# A nanobody against the mRNA interferase RelE/StbE

Target, RelE/StbE from Hyphomicrobiales: MKTVTYTSAALADLAKHRNRAAKIMDKVERYAADGLGNVKQLTGSPAKRLRVGDFRVIFEETATTITVSRIAPRGGIYD

Starting nanobody, numbered sequentially rather than by an antibody scheme: DVQLQASGGGSVQAGGSLRLSCVASQNIIRNQPVGWYRQVPGSQRERVALILQSFTYLAGSVEGRFTISRDNAKNSIYLQMNNLKPEDSAVYYCRAGPRSRYWGQGTQVTVSS

All structures and outcomes here were predicted, not measured, and real binding may differ.

## 1. Positions 55 and 56

When tryptophan in place of Phe55 and glycine in place of Thr56 entered CDR2 of the starting design, the first reference, predicted binding declined. Phe55 had rested against target Leu14, Ala15, Arg18, Ala21 and Met25, while the Thr56 backbone hydrogen-bonded to Arg18. The mutant could not be placed reliably, leaving the cause open.

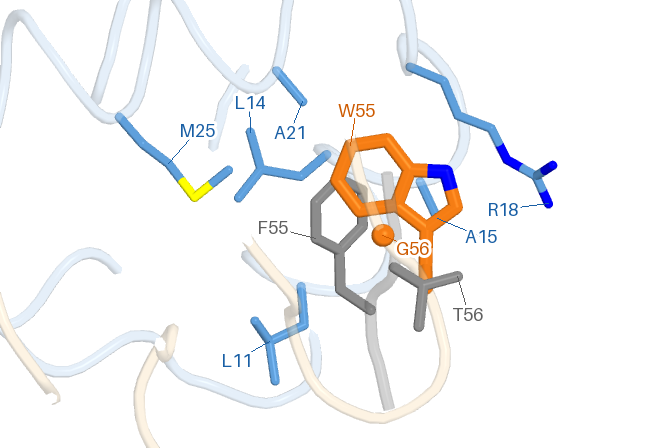
Trp55 and Gly56 near target Leu14, Ala15, Arg18 and Met25, with old side chains gray, new ones orange and target residues blue. Here and below, any dashes link polar atoms that lie close in one sampled model; only those that persist from model to model count as bonds in the text.

## 2. Position 98

Introduced into CDR3, isoleucine in place of Pro98 greatly improved predicted binding. Proline had touched only target Glu29. Isoleucine also reached Met25 and Asp26 on the same helix and formed a backbone hydrogen bond to Glu29, while binder Arg99 replaced Arg47 as the salt-bridge partner of Asp26. Greater nonpolar reach and a freed backbone amide plausibly helped. This mutant became the reference.

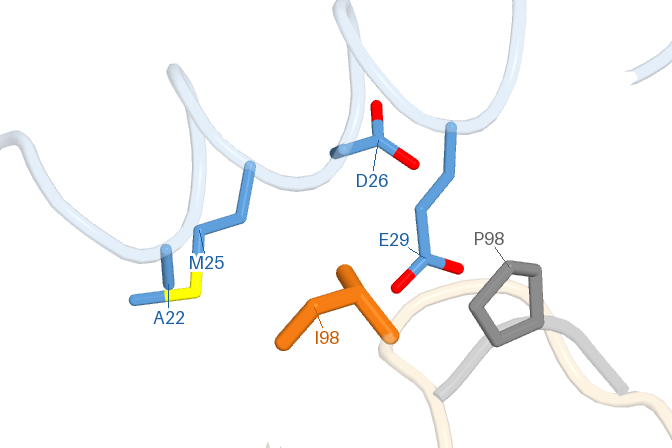
Ile98 beside target Met25, Asp26 and Glu29, with the old binder overlaid on the new pose.

## 3. Position 98

Valine in place of Ile98 probably left the binder holding the target far less tightly, as modelled. One carbon shorter, it lost target Met25 and the backbone bond to Glu29. The pose shifted, and the salt bridge to Asp26 reverted from binder Arg99 to Arg47. Reaching Met25 seemed important, and isoleucine stayed.

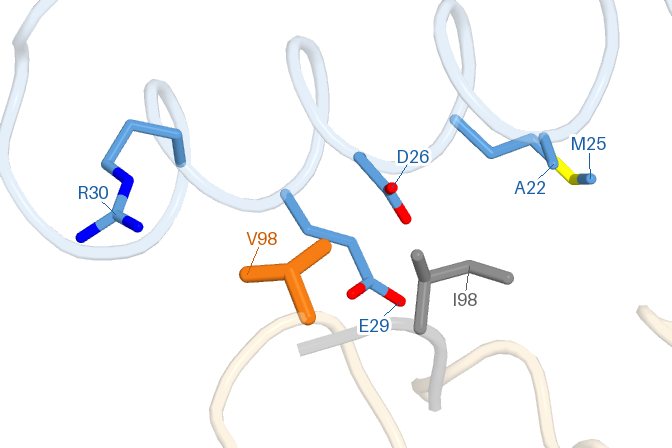
Val98 with target Met25, Asp26 and Glu29.

## 4. Positions 50 and 99

The mutant with phenylalanine in place of Leu50 and asparagine in place of Arg99, modelled with the target, seemed a much weaker binder. In CDR2, Leu50 had touched target Met25; Arg99 had engaged Asp26, Glu29 and Arg30. Neutral asparagine could not preserve the salt bridge to Asp26, but no dependable pose emerged, and the substitutions' effects were inseparable.

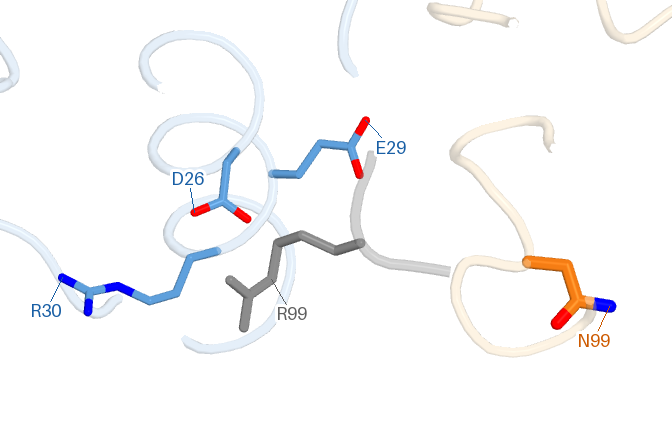
Asn99 near target Asp26, Glu29 and Arg30, with the mutant overlaid on the reference pose.

## 5. Positions 32 and 98

Arginine in place of Gln32, with leucine in place of Ile98, had a favorable predicted effect. In CDR1, Gln32 had lacked a steady partner, whereas arginine lay against target Met1 and paired its positive charge with Glu29. Leu98 kept Met25, Asp26 and the backbone bond to Glu29, trading its packing on Glu29 for Ala22. Either substitution might have supplied the gain, and both entered the reference.

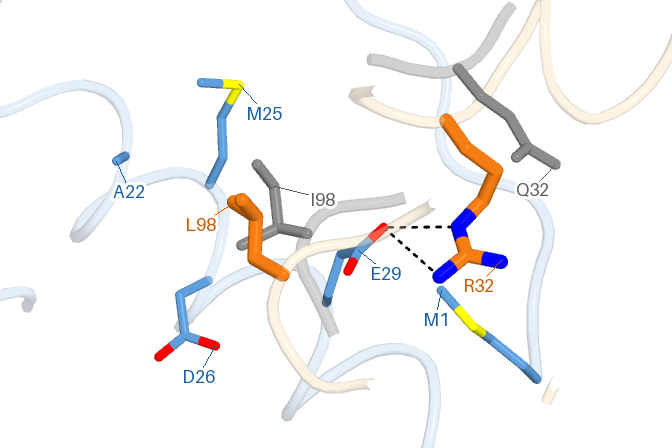
Arg32 and Leu98 with target Met1, Ala22, Met25, Asp26 and Glu29.

## 6. Position 55

Tyrosine in place of Phe55 was classed as affinity-enhancing in the prediction. The ring remained against target Leu14, Ala15, Ala21 and Met25, though not Arg18. Binder Gln53 gained packing on target Tyr6 and a hydrogen bond to its backbone, while some nonpolar contacts elsewhere lapsed. The added hydroxyl had no evident partner, so the benefit may have come from reseating CDR2. Tyrosine was carried forward.

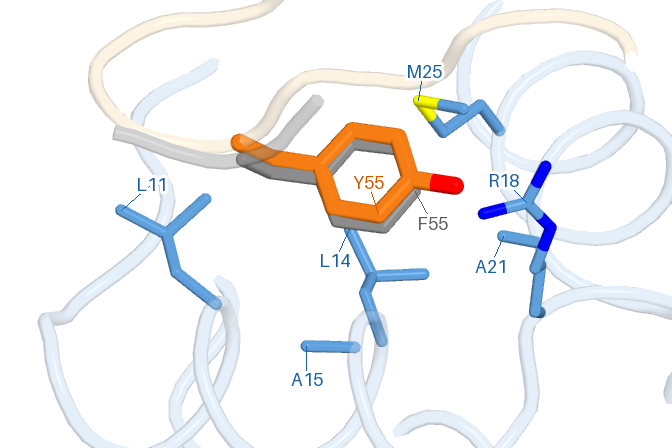
Tyr55 among target Leu14, Ala15, Ala21 and Met25.

## 7. Positions 52 and 55

When glycine in place of Leu52 and tryptophan in place of Tyr55 were introduced, predicted binding fell steeply. Leu52 had spanned target Tyr6 and Met25, and no credible complex emerged. Removing that side chain may have left a cavity, or tryptophan may have crowded the neighboring patch.

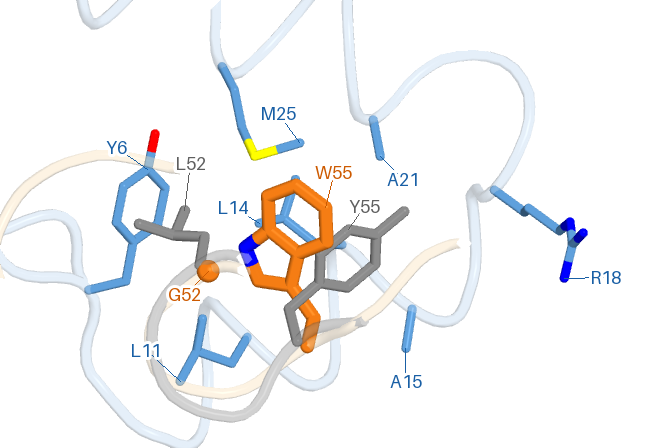
Gly52 and Trp55 near target Tyr6, Leu14 and Met25, with the mutant overlaid on the reference pose.

## 8. Position 57

Introduced into CDR2, tryptophan in place of Tyr57 impaired predicted binding. Tyrosine had only grazed Arg18, in a target loop. Tryptophan lay against it more fully, and binder Leu98 gained contact with Ala22, but binder Gln53 lost its packing on Tyr6. The larger ring apparently did not repay that loss.

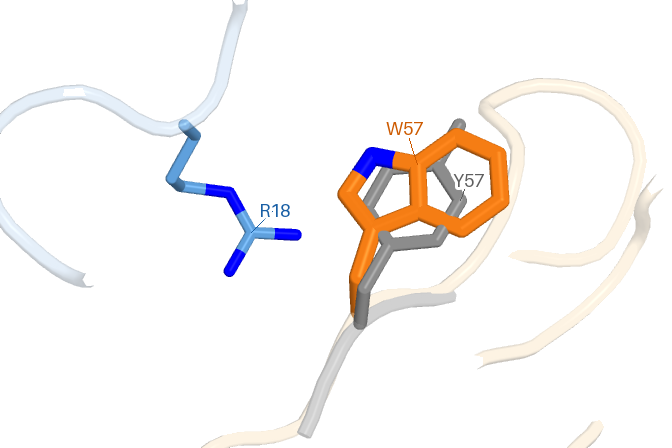
Trp57 beside target Arg18.

## 9. Position 98

Tyrosine in place of Leu98 probably loosened binding, according to the prediction. The ring left target Met25 for Asp26, Glu29 and Arg30 and hydrogen-bonded to Asp34, while binder Arg99 lost packing on Asp26 and Arg30. The new polar contacts seemed a poor exchange for leucine's nonpolar fit.

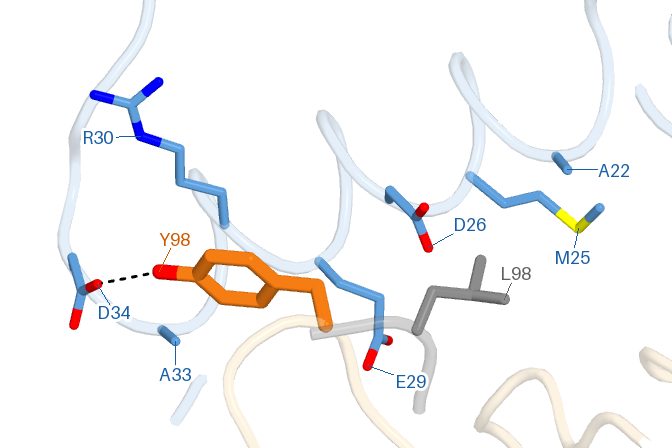
Tyr98 with target Met25, Asp26, Glu29, Arg30 and Asp34.

## 10. Position 33

Modelled with arginine in place of Pro33, the nanobody seemed a far weaker binder. This CDR1 proline had rested on target Glu29. Arginine formed salt bridges with Asp26 and Glu29 and touched Met25, but binder Leu50 and Leu98 both lost Met25. It apparently displaced better packing, and the loop may also have missed proline's rigidity.

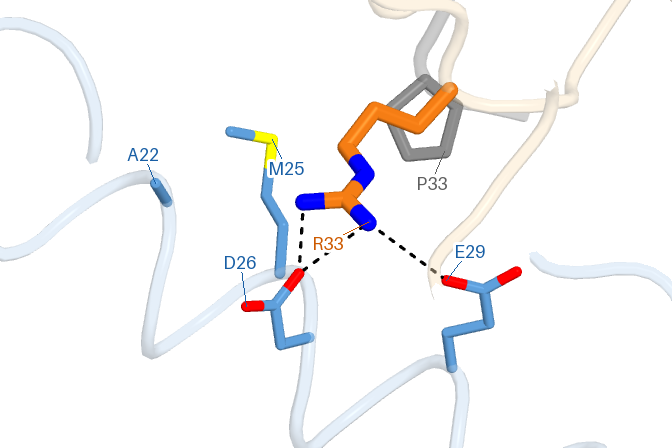
Arg33 with target Met25, Asp26 and Glu29.

## 11. Position 50

The predicted effect of phenylalanine in place of Leu50, this time alone, was strongly unfavorable. The ring kept target Met25 and added Ala22, so the contacts did not explain the decline. A rigid aromatic group may simply have fitted this space poorly.

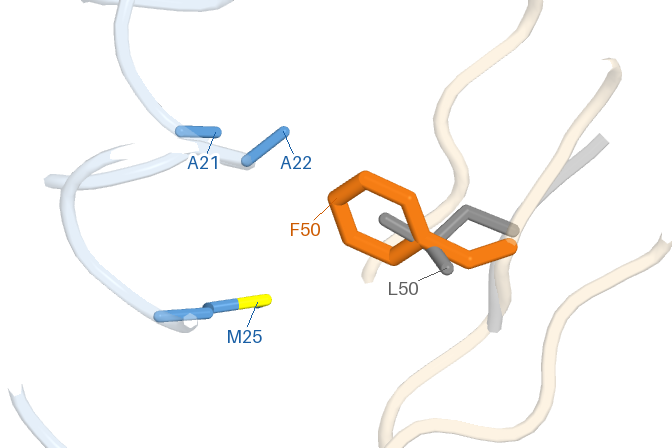
Phe50 beside target Ala22 and Met25.

## 12. Positions 33 and 59

The mutant combining arginine in place of Pro33 with tyrosine in place of Ala59 was predicted to be strongly affinity-reducing. Arg33 again bridged to target Asp26 and Glu29, while binder Arg32 lost its bridge to Glu29 and Leu98 lost Met25. In CDR2, Tyr59 merely brushed Ala22, where alanine had had no steady contact, and offered no rescue.

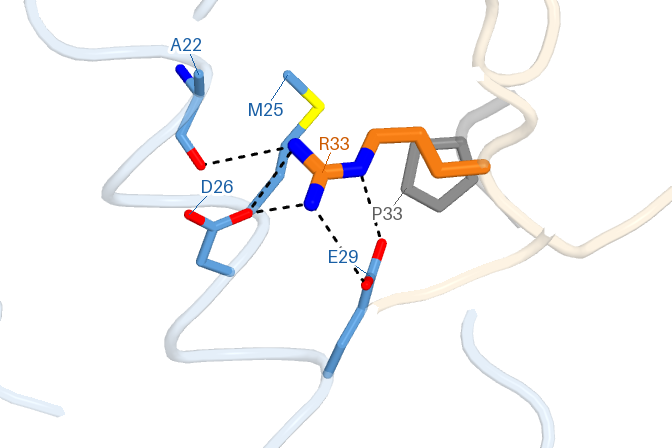
Arg33 among target Ala22, Met25, Asp26 and Glu29.

## 13. Positions 27 and 57

When histidine in place of Asn27 and aspartate in place of Tyr57 were introduced, predicted binding improved. In CDR1, His27 settled against Thr3 of a target strand, which asparagine had scarcely reached. Asp57 turned a glancing contact with target Arg18 into a salt bridge. Binder Thr56 regained its backbone bond to Arg18, and Leu50 and Leu98 touched Ala22. Charge pairing plausibly helped, although neither substitution was tested alone. Both joined the reference.

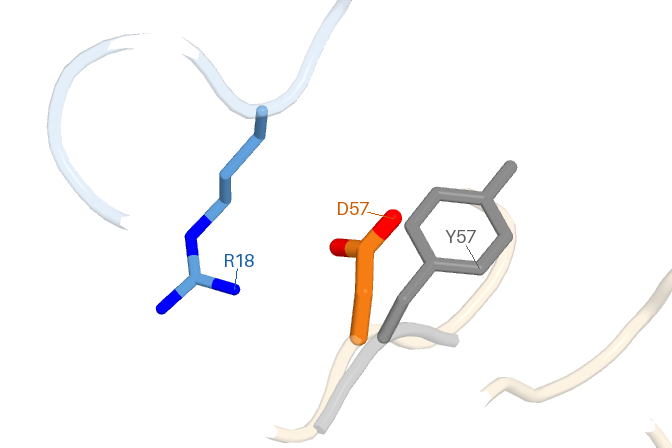
Asp57 beside target Arg18.

## 14. Positions 53 and 55

Introduced together, threonine in place of Gln53 and methionine in place of Tyr55 severely impaired predicted binding. Gln53 had engaged target Tyr6 and Leu11, and Tyr55 had covered the patch around Leu14, Ala21 and Met25. The mutant's placement was uncertain; threonine's shorter reach or the loss of the ring could have been responsible.

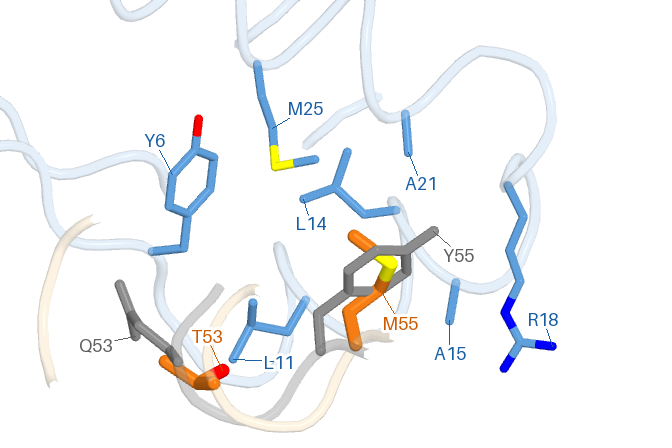
Thr53 and Met55 near target Tyr6, Leu11, Leu14 and Met25.

## 15. Position 98

Arginine in place of Leu98 probably left the modelled binder much more loosely bound. It kept target Asp26 without forming a salt bridge and lost Ala22 and Met25. Binder Arg99 lost its bridge to Asp26, and binder Asn31 its hydrogen bond to the Val4 backbone. Charge appeared ill suited to this nonpolar spot, despite the nearby acid.

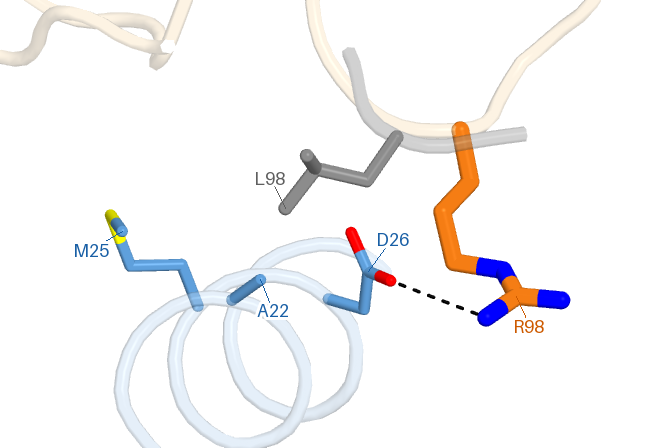
Arg98 with target Ala22, Met25 and Asp26.

## 16. Position 98

The mutant with glycine in place of Leu98 appeared a far weaker binder when modelled. Lacking a side chain, it gave up target Ala22, Met25 and Asp26 and only skimmed Glu29. Binder Asn31 and Gln53 also lost their hydrogen bonds to target Val4 and Tyr6, suggesting that leucine steadied the wider interface.

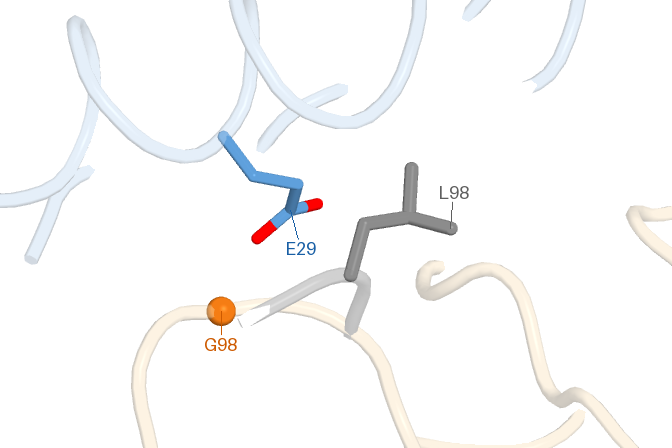
Gly98 near target Glu29, with the old binder overlaid on the new pose.

## 17. Positions 27 and 52

Phenylalanine in place of His27, with tyrosine in place of Leu52, was strongly unfavorable for predicted binding. Phe27 kept little contact with target Thr3. Tyr52 added Leu11 to leucine's partners, Tyr6 and Met25, yet binder Asn31 and Gln53 lost their hydrogen bonds to the target strand. Either ring might have pushed the binder off that strand.

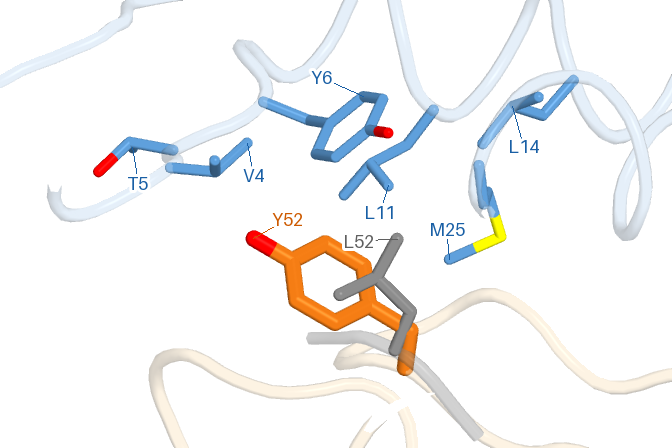
Tyr52 with target Val4, Tyr6, Leu11 and Met25.

## 18. Positions 52 and 98

Glutamine in place of Leu52 and phenylalanine in place of Leu98 gave a mutant classed as sharply affinity-reducing in the prediction. Both leucines had flanked target Met25. Making one polar and the other bulkier may have spoiled that fit, but without a trustworthy pose this remained conjecture.

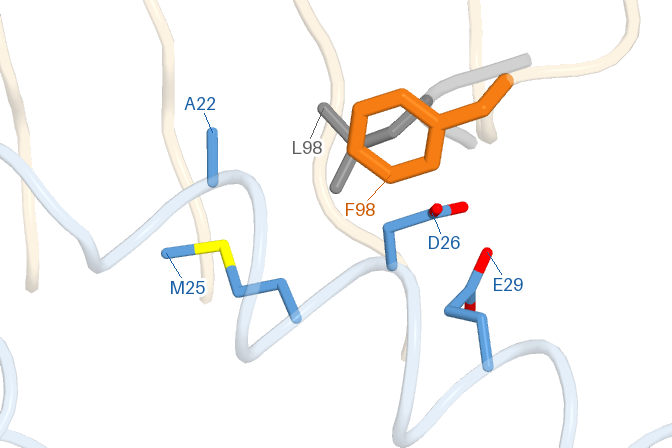
Phe98 near target Ala22, Met25 and Asp26, with the mutant overlaid on the reference pose.

## 19. Positions 33 and 98

When arginine in place of Pro33 and isoleucine in place of Leu98 were introduced, predicted binding declined. Arg33 touched target Met25 and bridged to Asp26. Ile98 gained a backbone bond to Glu29 but lacked leucine's contacts with Ala22 and Met25, and binder His27 and Asn31 lost contacts with the target strand. New salt bridges, including one from binder Arg99 to Asp34, apparently did not compensate.

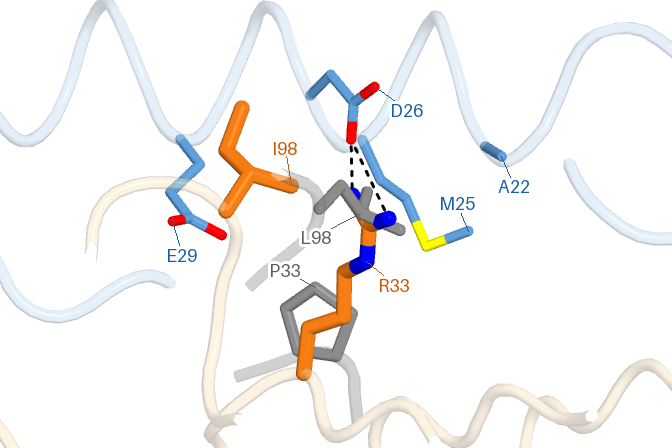
Arg33 and Ile98 with target Ala22, Met25, Asp26 and Glu29.

## What the predictions favored

The best design was mutant 13, carrying His27, Arg32, Tyr55, Asp57 and Leu98. Its interface was confidently modelled, and its predicted binding far exceeded that of the starting design.

Final sequence: DVQLQASGGGSVQAGGSLRLSCVASQHIIRNRPVGWYRQVPGSQRERVALILQSYTDLAGSVEGRFTISRDNAKNSIYLQMNNLKPEDSAVYYCRAGLRSRYWGQGTQVTVSS

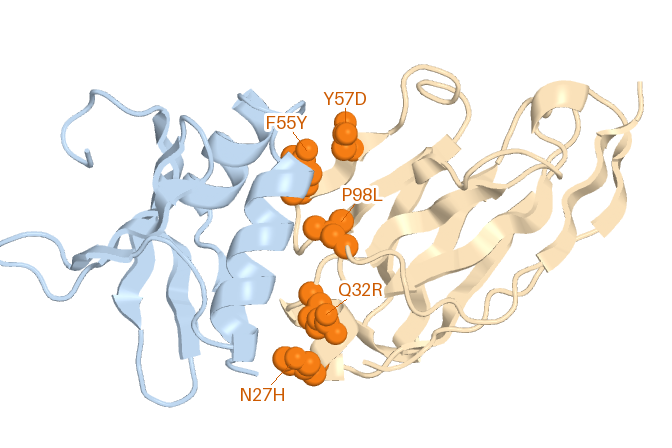
The final complex, with the target pale blue, the binder pale orange and side chains that differ from the start as orange spheres.

The predictions favored a nonpolar core around target Met25, made of binder leucines at 50, 52 and 98, with tyrosine at 55 covering the adjoining helical patch. Position 98 needed an aliphatic side chain long enough to reach Met25, such as leucine or isoleucine.

Around that core, the favored design paired binder Arg32 with target Glu29, Arg99 with Asp26, and Asp57 with Arg18. Binder Asn31 and Gln53 hydrogen-bonded to the target strand's backbone at Val4 and Tyr6, and His27 rested on Thr3.

The predictions disfavored arginine in place of Pro33, phenylalanine at 50, tryptophan at 57, and small, charged or aromatic residues at 98. Replacing Leu52 or putting tryptophan at 55 also fared poorly, though only tested alongside other substitutions. Added salt bridges or bulk did not pay when they cost the packing on Met25 or the bonds to the strand.